The starting design was an antibody Fv modelled against a DUF6907 domain-containing protein from Actinomadura, where it lay across several strands and their adjoining loops. Structures and outcomes alike were computed, and nothing here rests on a binding measurement.

Target: MNTITTRDGLQVTLQPCPTWCTTDHFDPGTYLHLEDGFHHLSEPVDILTTDISRIPDGEPTTVQMRLKAFTAPLNAAPGPTRVELALLDNEDAAVELTPQLARRIAAALHALGERAER

Starting design: VH: EVQLVESGGGVVQPGGSLRLSCAASGFTLSDHNIHWVRQAPGKGLEWVSVIRKERSDKYYADSVKGRFSISRDDSKNSLYLQMNSLRTEDTALYYCAKRKVSDEGKKSSHISGLGVWGQGTTVTVSS VL: QSVLTQPPSASGTPGQRVTISCSGSSSIIEGRPVNWYQQLPGTAPKLLIYSNKKRLSGVPDRFSGSKSGTSASLAISGLQSEDEADYYCAAQVFPGVRVFGGGTKLTVL

Folding the sequences together gives this model.
């Protein structure tokens, strides 16, 4: 555990980052973000796709997925871990999934992929 | 009329702090992803930070991460950039910017670029 | 150094066609919308092209964008003296997070 003193003198003891977090949140400069809240992010998984149905000219897009959690302002621990799923051709098309929903979506996509090959 | 107006620039010494403001008019700022972009004298554009409308998610360029903090005050329809531990390489004209949601009144497909910009506010970091 | 590479300068005479390239890795260009900005001296950037090739209303049709593989291009046909400006490409690395090319100074001779 790490104890950080805020600019107002309040001591906050942080839980360790999730093991998948790629940011060093215990750098001395990060206490400013603690008062503002901050995200834990994994390395992304990028899948380049072709989807002619989304763009009239059929240009490829990227499906990006990553783990994400939020430590609210002055909170000692990260909130629940989510899976962010995004299409990089439309920044507004990002969704956050619970682990259970992410697994259900993956299973459905797998099954539909198998059906489409028959 | 949709407008973004930056203010709060000035001259500071290295290690100093400064807070920039971006006032929005003609739209609700919290409905949009709003960006800071900077340009050092005689140099190119550098993306700095975004606050997303979704859950106010915040992202920063590696060059400023841990030193700068983006925030929003919905009651004032304003965006802020708190800049701490300033360095001479932070000297730049700072713009706020967002995507255009319509093109001459037409709602088109997603306009992916930053179509609305302020005039910028100048930050000089020197001894 | 930007992860998007543009030539630092380009030039042409009035009436000519000039092409400005923007190259990067496949993970930066391919599968991502590329945007193009014009910046006249002393002014804020102006969006010209979005989603690789779509012109914003009010942008002359002599400006066109294209993308192939790991490279994007801005072409200006029928070059005019008012086209003298700096030009930037940009791409999105994460939702909402962008990167700009280093910029190209276009001179009209």
């Amino acid at each position: 555990m790490n104890t950080i003193t805020t600019r107002d003198g309040l001591q906050v003891t942080l839980q360790p980052c999730p093991t998948w977090c790629t940011t060093d949140h215990f750098d001395p400069g990060t206490y400013l973000h603690l008062e503002d809240g901050f995200h834990h992010l994994s390395e992304p998984v990028d899948i380049l796709t072709t989807d002619i149905s989304r763009i009239p000219d059929g240009e490829p897009t990227t499906v990006q997925m990553r783990l994400k959690a939020f430590t609210a302002p002055l909170n000692a621990a990260p909130g629940p871990t989510r899976v962010e799923l995004a299409l990089l051709d439309n920044e507004d098309a990002a969704v956050e999934l619970t682990p259970q929903l992410a697994r259900r979506i993956a299973a459905a996509l797998h099954a539909l992929g198998e059906r489409a090959e028959r | 009329e949709v407008q973004l107006v930056e203010s709060g620039g000035g001259v500071v010494q290295p290690g100093g702090s400064l807070r920039l403001s971006c006032a929005a008019s003609g739209f609700t700022l919290s409905d949009h992803n709003i960006h800071w972009v900077r340009q050092a004298p005689g140099k190119g554009l550098e993306w700095v930070s975004v606050i997303r409308k979704e859950r106010s998610d915040k992202y920063y360029a590696d060059s400023v991460k841990g030193r700068f903090s983006i925030s929003r005050d919905d009651s004032k329809n304003s965006l802020y950039l708190q800049m701490n531990s300033l360095r001479t390489e932070d000297t730049a004209l700072y713009y706020c910017a967002k995507r255009k949601v319509s093109d001459e009144g037409k709602k088109s497909s997603h306009i992916s670029g930053l179509g609305v910009w302020g005039q910028g506010t100048t930050v000089t970091v020197s001894s | 150094q930007s992860v998007l590479t543009q030539p630092p300068s380009a030039s042409g005479t009035p009436g000519q066609r000039v092409t400005i390239s923007c190259s990067g890795s496949s993970s930066i260009i391919e599968g991502r919308p590329v945007n193009w900005y014009q910046q006249l001296p002393g002014t804020a950037p102006k969006l010209l092209i979005y989603s690789n090739k779509k012109r914003l209303s009010g942008v002359p049709d002599r400006f066109s964008g294209s993308k192939s593989g790991t490279s994007a291009s801005l072409a200006i046909s029928g070059l005019q003296s008012e086209d003298e400006a700096d030009y930037y490409c940009a791409a999105q690395v994460f939702p909402g997070v962008r990167v700009f090319g280093g910029g190209t100074k276009l001179t009209v001779l």

Binder residues carry the prefix H: (heavy) or L: (light) and are numbered sequentially along each chain, while target residues have no prefix. CDR-H2 met H39, K68, E84 and E96, CDR-H3 reached the loop from N90 to D92, and CDR-L3 covered R66, A86 and L88. CDR-L1 lay by D46 and L48, and CDR-L2 by D57 and E59. Each trial was compared with the parent, the best design up to that point.

With L:P95N and L:G96F applied in trial 1, predicted binding was reduced. In CDR-L3, L:P95 had rested on A86, L88 and A94, and L:G96 had grazed E91. The variant could not be placed reliably, but replacing both proline and glycine may have altered the loop's shape.

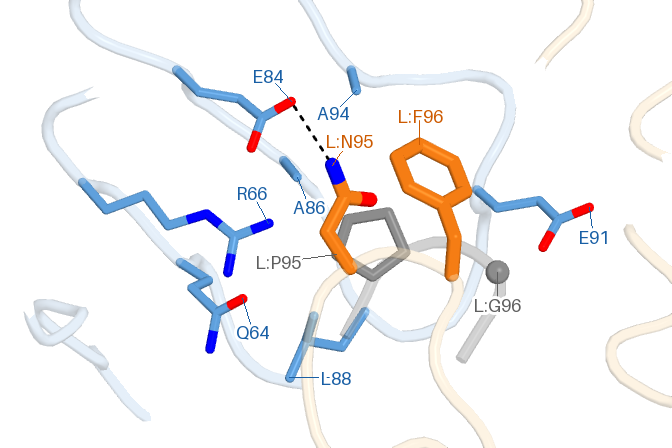
L:P95N and L:G96F near A86, L88, E91 and A94, with old side chains gray, new ones orange and target residues blue. The close-ups each come from a single predicted structure, whose polar contacts are dashed; the discussion ignores those that don't recur across predictions.

After H:R55N, H:Y59R and H:H110S in trial 2, the binder was predicted to bind more loosely. The original residues had supplied a salt bridge to E96, a hydrogen bond to K68 and another to N90, respectively. No dependable pose emerged to show which change mattered.

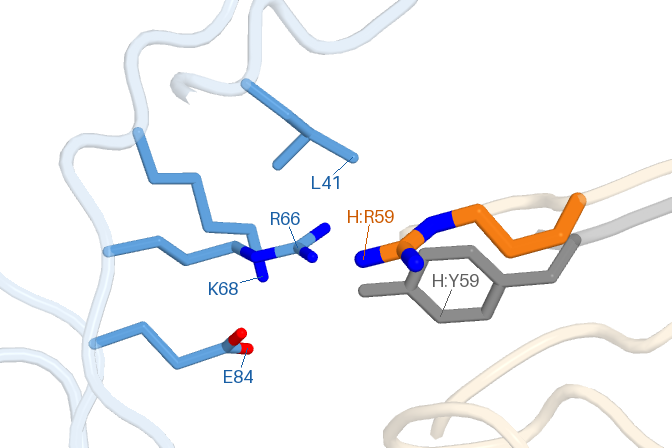
H:Y59R with L41, R66, K68 and E84.

In simulations, the H:D57N and L:G96N variant of trial 3 was predicted to bind less favorably than the parent. Its placement was uncertain, although asparagine could not have kept the salt bridge from H:D57 to K68, and the flexible glycine beside E91 was also gone.

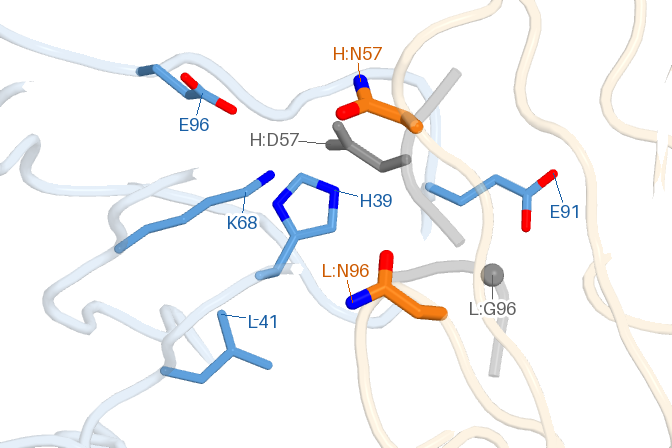
H:D57N and L:G96N with H39, K68, E91 and E96.

With L:P95K and L:G96R applied in trial 4, predicted binding was greatly reduced, and no reliable pose was found. Positive charges might seem suited to nearby E91, but these long side chains probably fitted poorly where proline had covered a nonpolar patch.

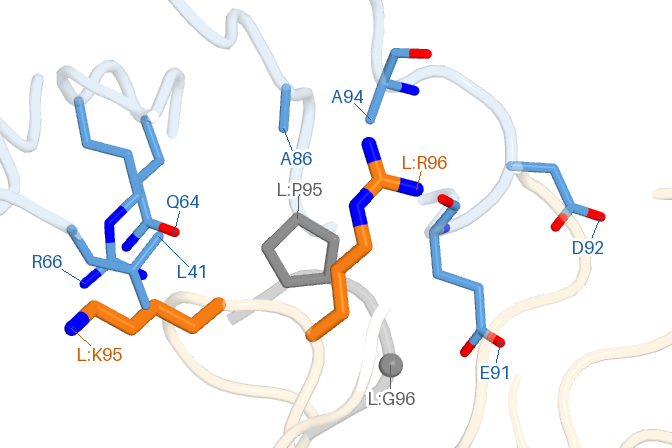
L:P95K and L:G96R, laid onto the parent's pose, near R66, A86, E91 and A94.

After H:N33V, H:R52Q and L:P95D in trial 5, the binder was expected to bind more loosely. H:N33 had hydrogen-bonded to E91, and H:R52 had paired with E84. The pose was again unresolved, as with both earlier polar replacements of L:P95, which suggested a need for proline without isolating it.

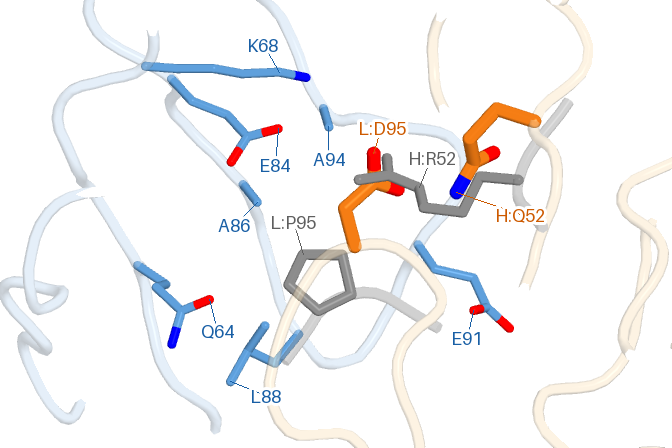
L:P95D and H:R52Q with K68, E84, A86 and L88.

In simulations, the L:K54R and L:V93L variant of trial 6 was predicted to bind more favorably, and it became the parent. L:K54 in CDR-L2 had made no lasting contact, whereas arginine lay against D57 and formed a salt bridge with it. L:L93 only brushed Q64 and L88, without the valine's backbone hydrogen bond to Q64, so the arginine seemed the likelier contributor.

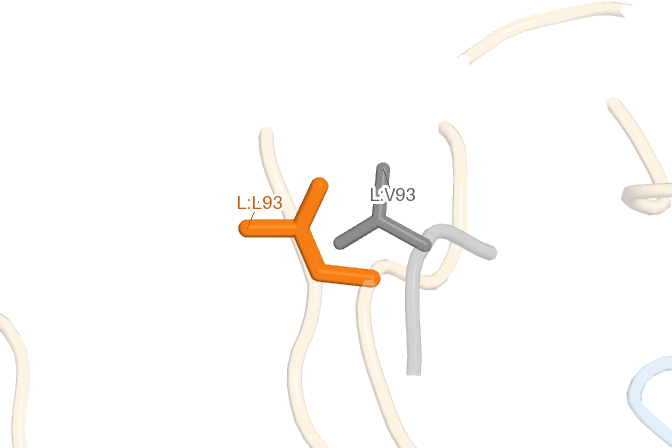
L:V93L, with no target residue near enough to be drawn.

With L:G31L, L:Q92L and L:F94Q applied in trial 7, predicted binding was enhanced, and all three were carried forward. L:L31 in CDR-L1 added packing against D46 and L48 while keeping a backbone hydrogen bond to T62. L:L92 traded a hydrogen bond to the L88 backbone for packing on L88 and E91. L:Q94 lay against R66 as phenylalanine had, but also hydrogen-bonded to it, and the L:G96 backbone gained a bond to E91. Together, the changes plausibly matched nonpolar and polar surfaces better.

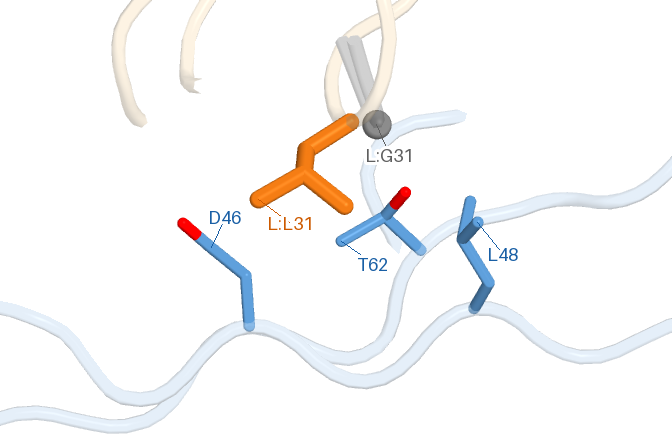
L:G31L with D46, L48 and T62, the earlier binder laid onto the new pose.

After H:D57N, H:Y59T and L:R98G in trial 8, the binder was predicted to bind far more loosely. H:N57 hydrogen-bonded to H39 but lost the salt bridge to K68. H:T59 gave up the tyrosine's contacts with H39 and K68, and L:G98 the salt bridge to E91. The pose shifted and L:R32 parted from D46, probably because several anchors had gone at once.

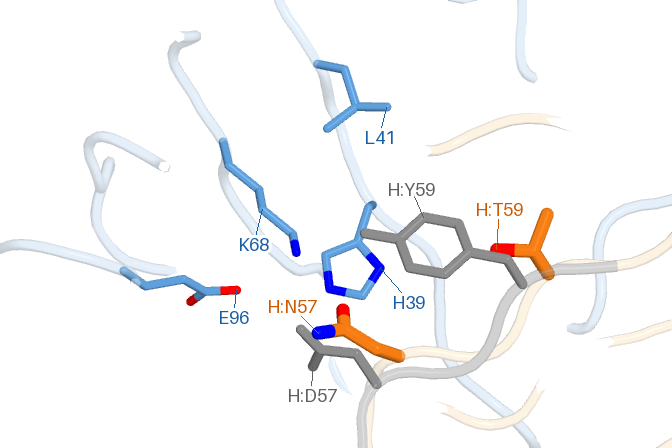
H:D57N and H:Y59T with H39, L41, K68 and E96.

In simulations, the L:Q94W and L:G96Y variant of trial 9 was predicted to bind much less favorably than the parent. Tryptophan touched P44 and R66 without the glutamine's hydrogen bond. Tyrosine bonded to R66 and E84, but the backbone bond from position 96 to E91 disappeared. The new contacts did not explain so large a loss, though two bulky rings may have strained the loop.

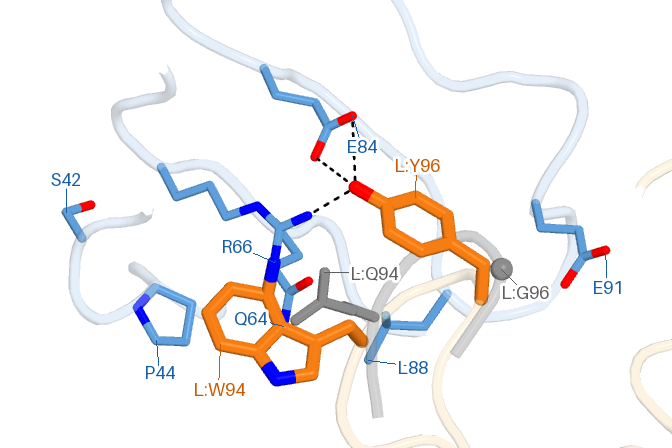
L:Q94W and L:G96Y with P44, R66, E84 and E91.

With H:D57Y, L:L92N and L:Q94E applied in trial 10, predicted binding was reduced. H:Y57 spread over H39, K68, F70 and E96 and hydrogen-bonded to E96, but lost the charge pairing with K68. L:N92 exchanged leucine's packing for a bond to the L88 backbone. L:E94 formed a salt bridge with R66, which apparently did not offset the other changes.

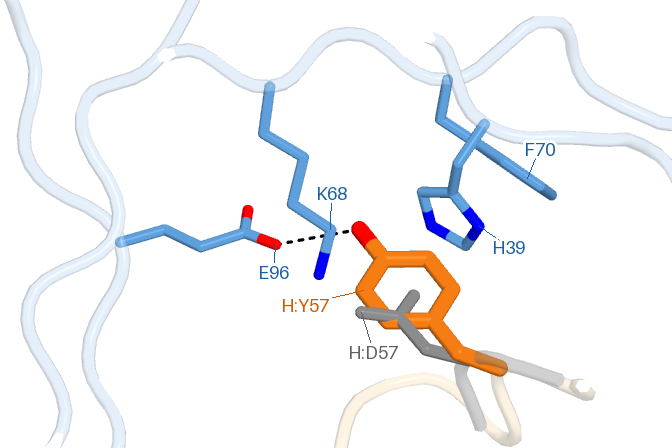
H:D57Y with H39, K68, F70 and E96.

After H:V101D and L:R98W in trial 11, the binder was predicted to bind more tightly, and this variant became the parent. Position 101 in CDR-H3 made no lasting target contact before or after. L:W98 replaced a salt bridge to E91 with a hydrogen bond, which its ring NH can donate. H:H32 newly engaged D92, and H:N33 switched from D92 to the E91 backbone. The gain may have reflected a better seating of this target loop.

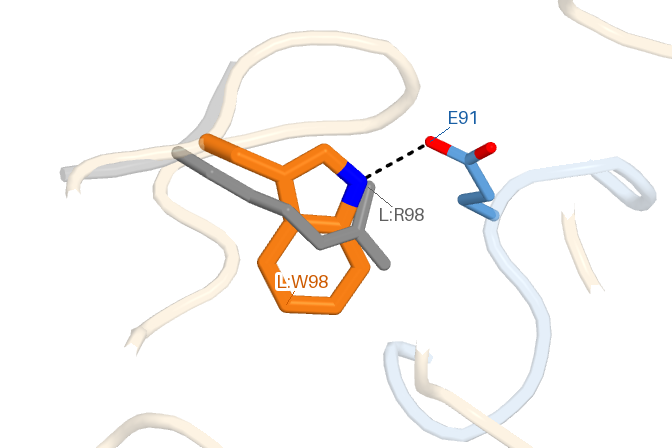
L:R98W with E91.

In simulations, the H:L114F and L:G96K variant of trial 12 was predicted to bind far less favorably than the parent and had no trustworthy pose. H:L114 in CDR-H3 had only skimmed E91, while L:G96 had bonded to it through the backbone. Larger residues may have crowded this spot, despite lysine's complementary charge.

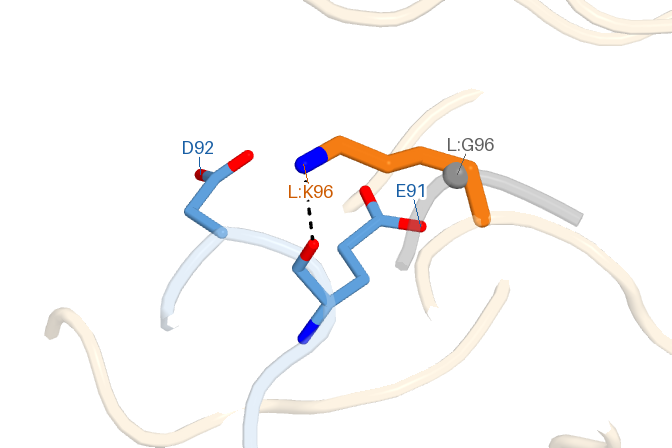
L:G96K with E91 and D92.

With H:Y59F, L:L92F and L:G96S applied in trial 13, predicted binding was sharply reduced. H:F59 stayed on H39 but lacked the hydroxyl that had bonded to K68. L:F92 kept contact with E91 but left L88, and L:S96 lost the backbone bond to E91. H:H32 also released D92. Even a small side chain at position 96 thus accompanied a loss, consistent with a backbone shape that suited glycine.

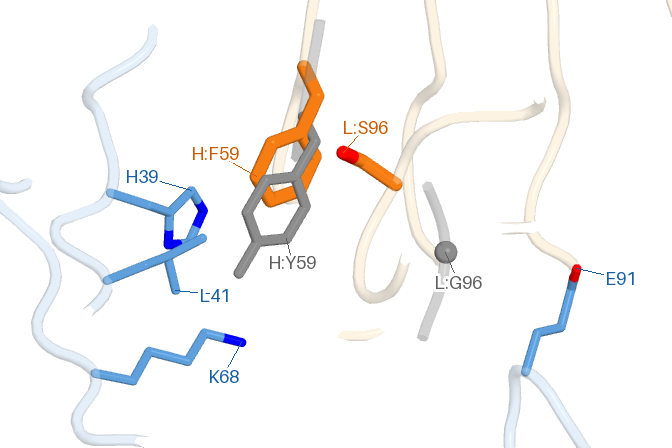
H:Y59F and L:G96S with H39, L41, K68 and E91.

After H:Y59R, L:L31Y and L:R32K in trial 14, the binder was expected to bind about as before, and the parent was retained. H:R59 lay on H39 and L41, with its charge near K68 in place of the hydrogen bond. L:Y31 kept L48 and T62 but left D46, while L:K32 preserved the salt bridge to D46 and touched L88. The bond from H:Y59 to K68 therefore appeared dispensable in this combination.

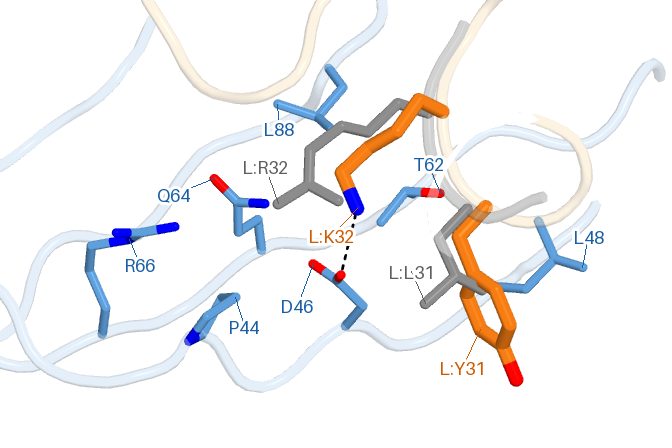
L:R32K and L:L31Y with D46, L48, T62 and L88.

In simulations, the H:K58I, H:S109R and L:N52T variant of trial 15 was predicted to bind less favorably than the parent. Isoleucine gave up the salt bridge to D36, H:R109 lost the serine's backbone bond to N90, and threonine merely grazed E59, to which asparagine had hydrogen-bonded. These polar losses probably added up.

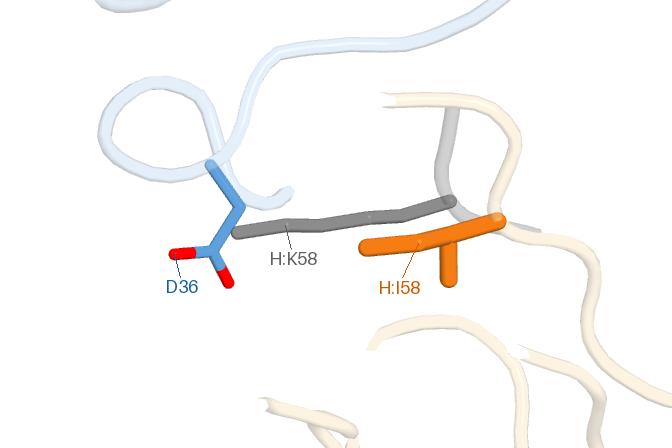
H:K58I with D36.

With H:R55I and L:S51F applied in trial 16, predicted binding was reduced. Isoleucine abandoned the salt bridge to E96. L:F51 in CDR-L2 pressed against E59, T61 and D89 where serine had made only glancing contact, but a nonpolar ring on this acidic surface was probably poor compensation.

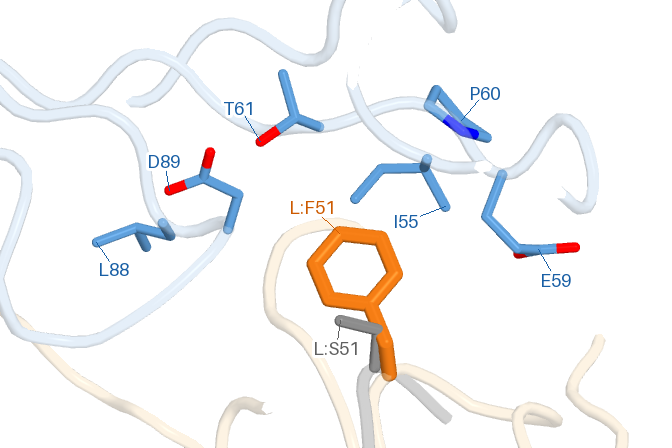
L:S51F with I55, E59, T61 and D89.

After L:L31V, L:R54K and L:Q94W in trial 17, the binder was predicted to bind more loosely. The shorter valine no longer reached L48, and lysine lost the arginine's contacts with I55, P56 and D57. Tryptophan lay on L41 and R66, again without a hydrogen bond. The result was consistent with the earlier gains at these positions.

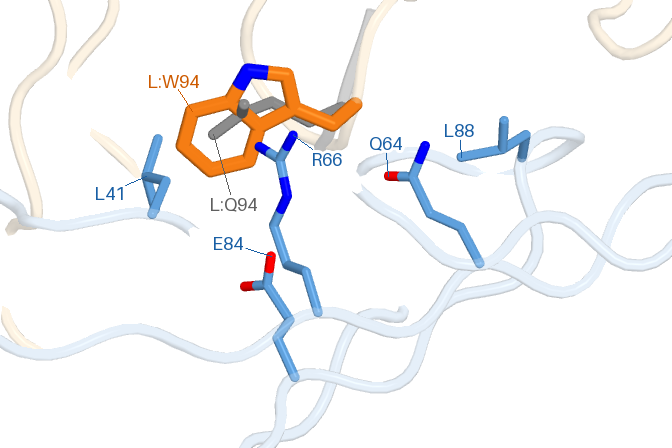
L:Q94W with L41, Q64 and R66.

The best design overall came from trial 11 and carried H:V101D, L:G31L, L:K54R, L:Q92L, L:V93L, L:F94Q and L:R98W. Its predicted binding was far better than that of the starting design, although its interface was modelled with only moderate confidence.

Final design: VH: EVQLVESGGGVVQPGGSLRLSCAASGFTLSDHNIHWVRQAPGKGLEWVSVIRKERSDKYYADSVKGRFSISRDDSKNSLYLQMNSLRTEDTALYYCAKRKDSDEGKKSSHISGLGVWGQGTTVTVSS VL: QSVLTQPPSASGTPGQRVTISCSGSSSIIELRPVNWYQQLPGTAPKLLIYSNKRRLSGVPDRFSGSKSGTSASLAISGLQSEDEADYYCAALLQPGVWVFGGGTKLTVL

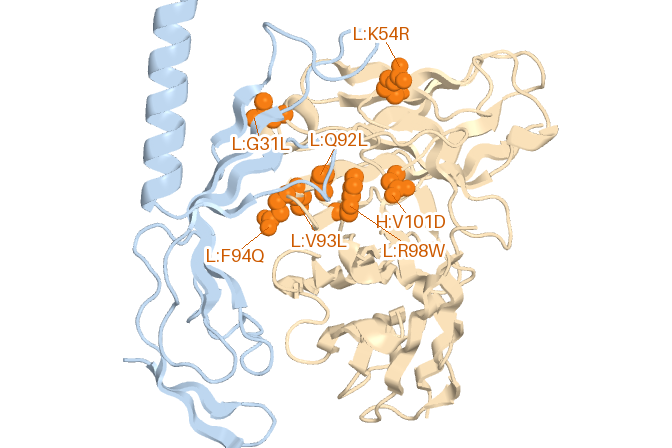
The whole final complex, with the target pale blue, the binder pale orange and side chains that differ from the start as orange spheres.

Because substitutions were always combined, preferences at single positions remained inferences. The predictions favored surrounding the target loop from N90 to D92 with hydrogen-bond donors and positive charge, supplied by H:H32, H:N33, H:H35, H:R99 and L:W98. They also favored opposite charges across the wider site: H:R52 for E84, H:R55 for E96, H:K58 for D36, L:R54 for D57, arginine or lysine at L:32 for D46, and H:D57 for K68. Nonpolar patches were best served by leucine or tyrosine at L:31 against L48, leucine at L:92 against L88, and L:P95 against A86 and A94. R66 appeared to prefer glutamine at L:94 over an aromatic ring. The predictions argued against trading the CDR-H2 salt bridges for nonpolar contact and, most consistently, against replacing L:P95 or L:G96, since every variant that did so fared worse.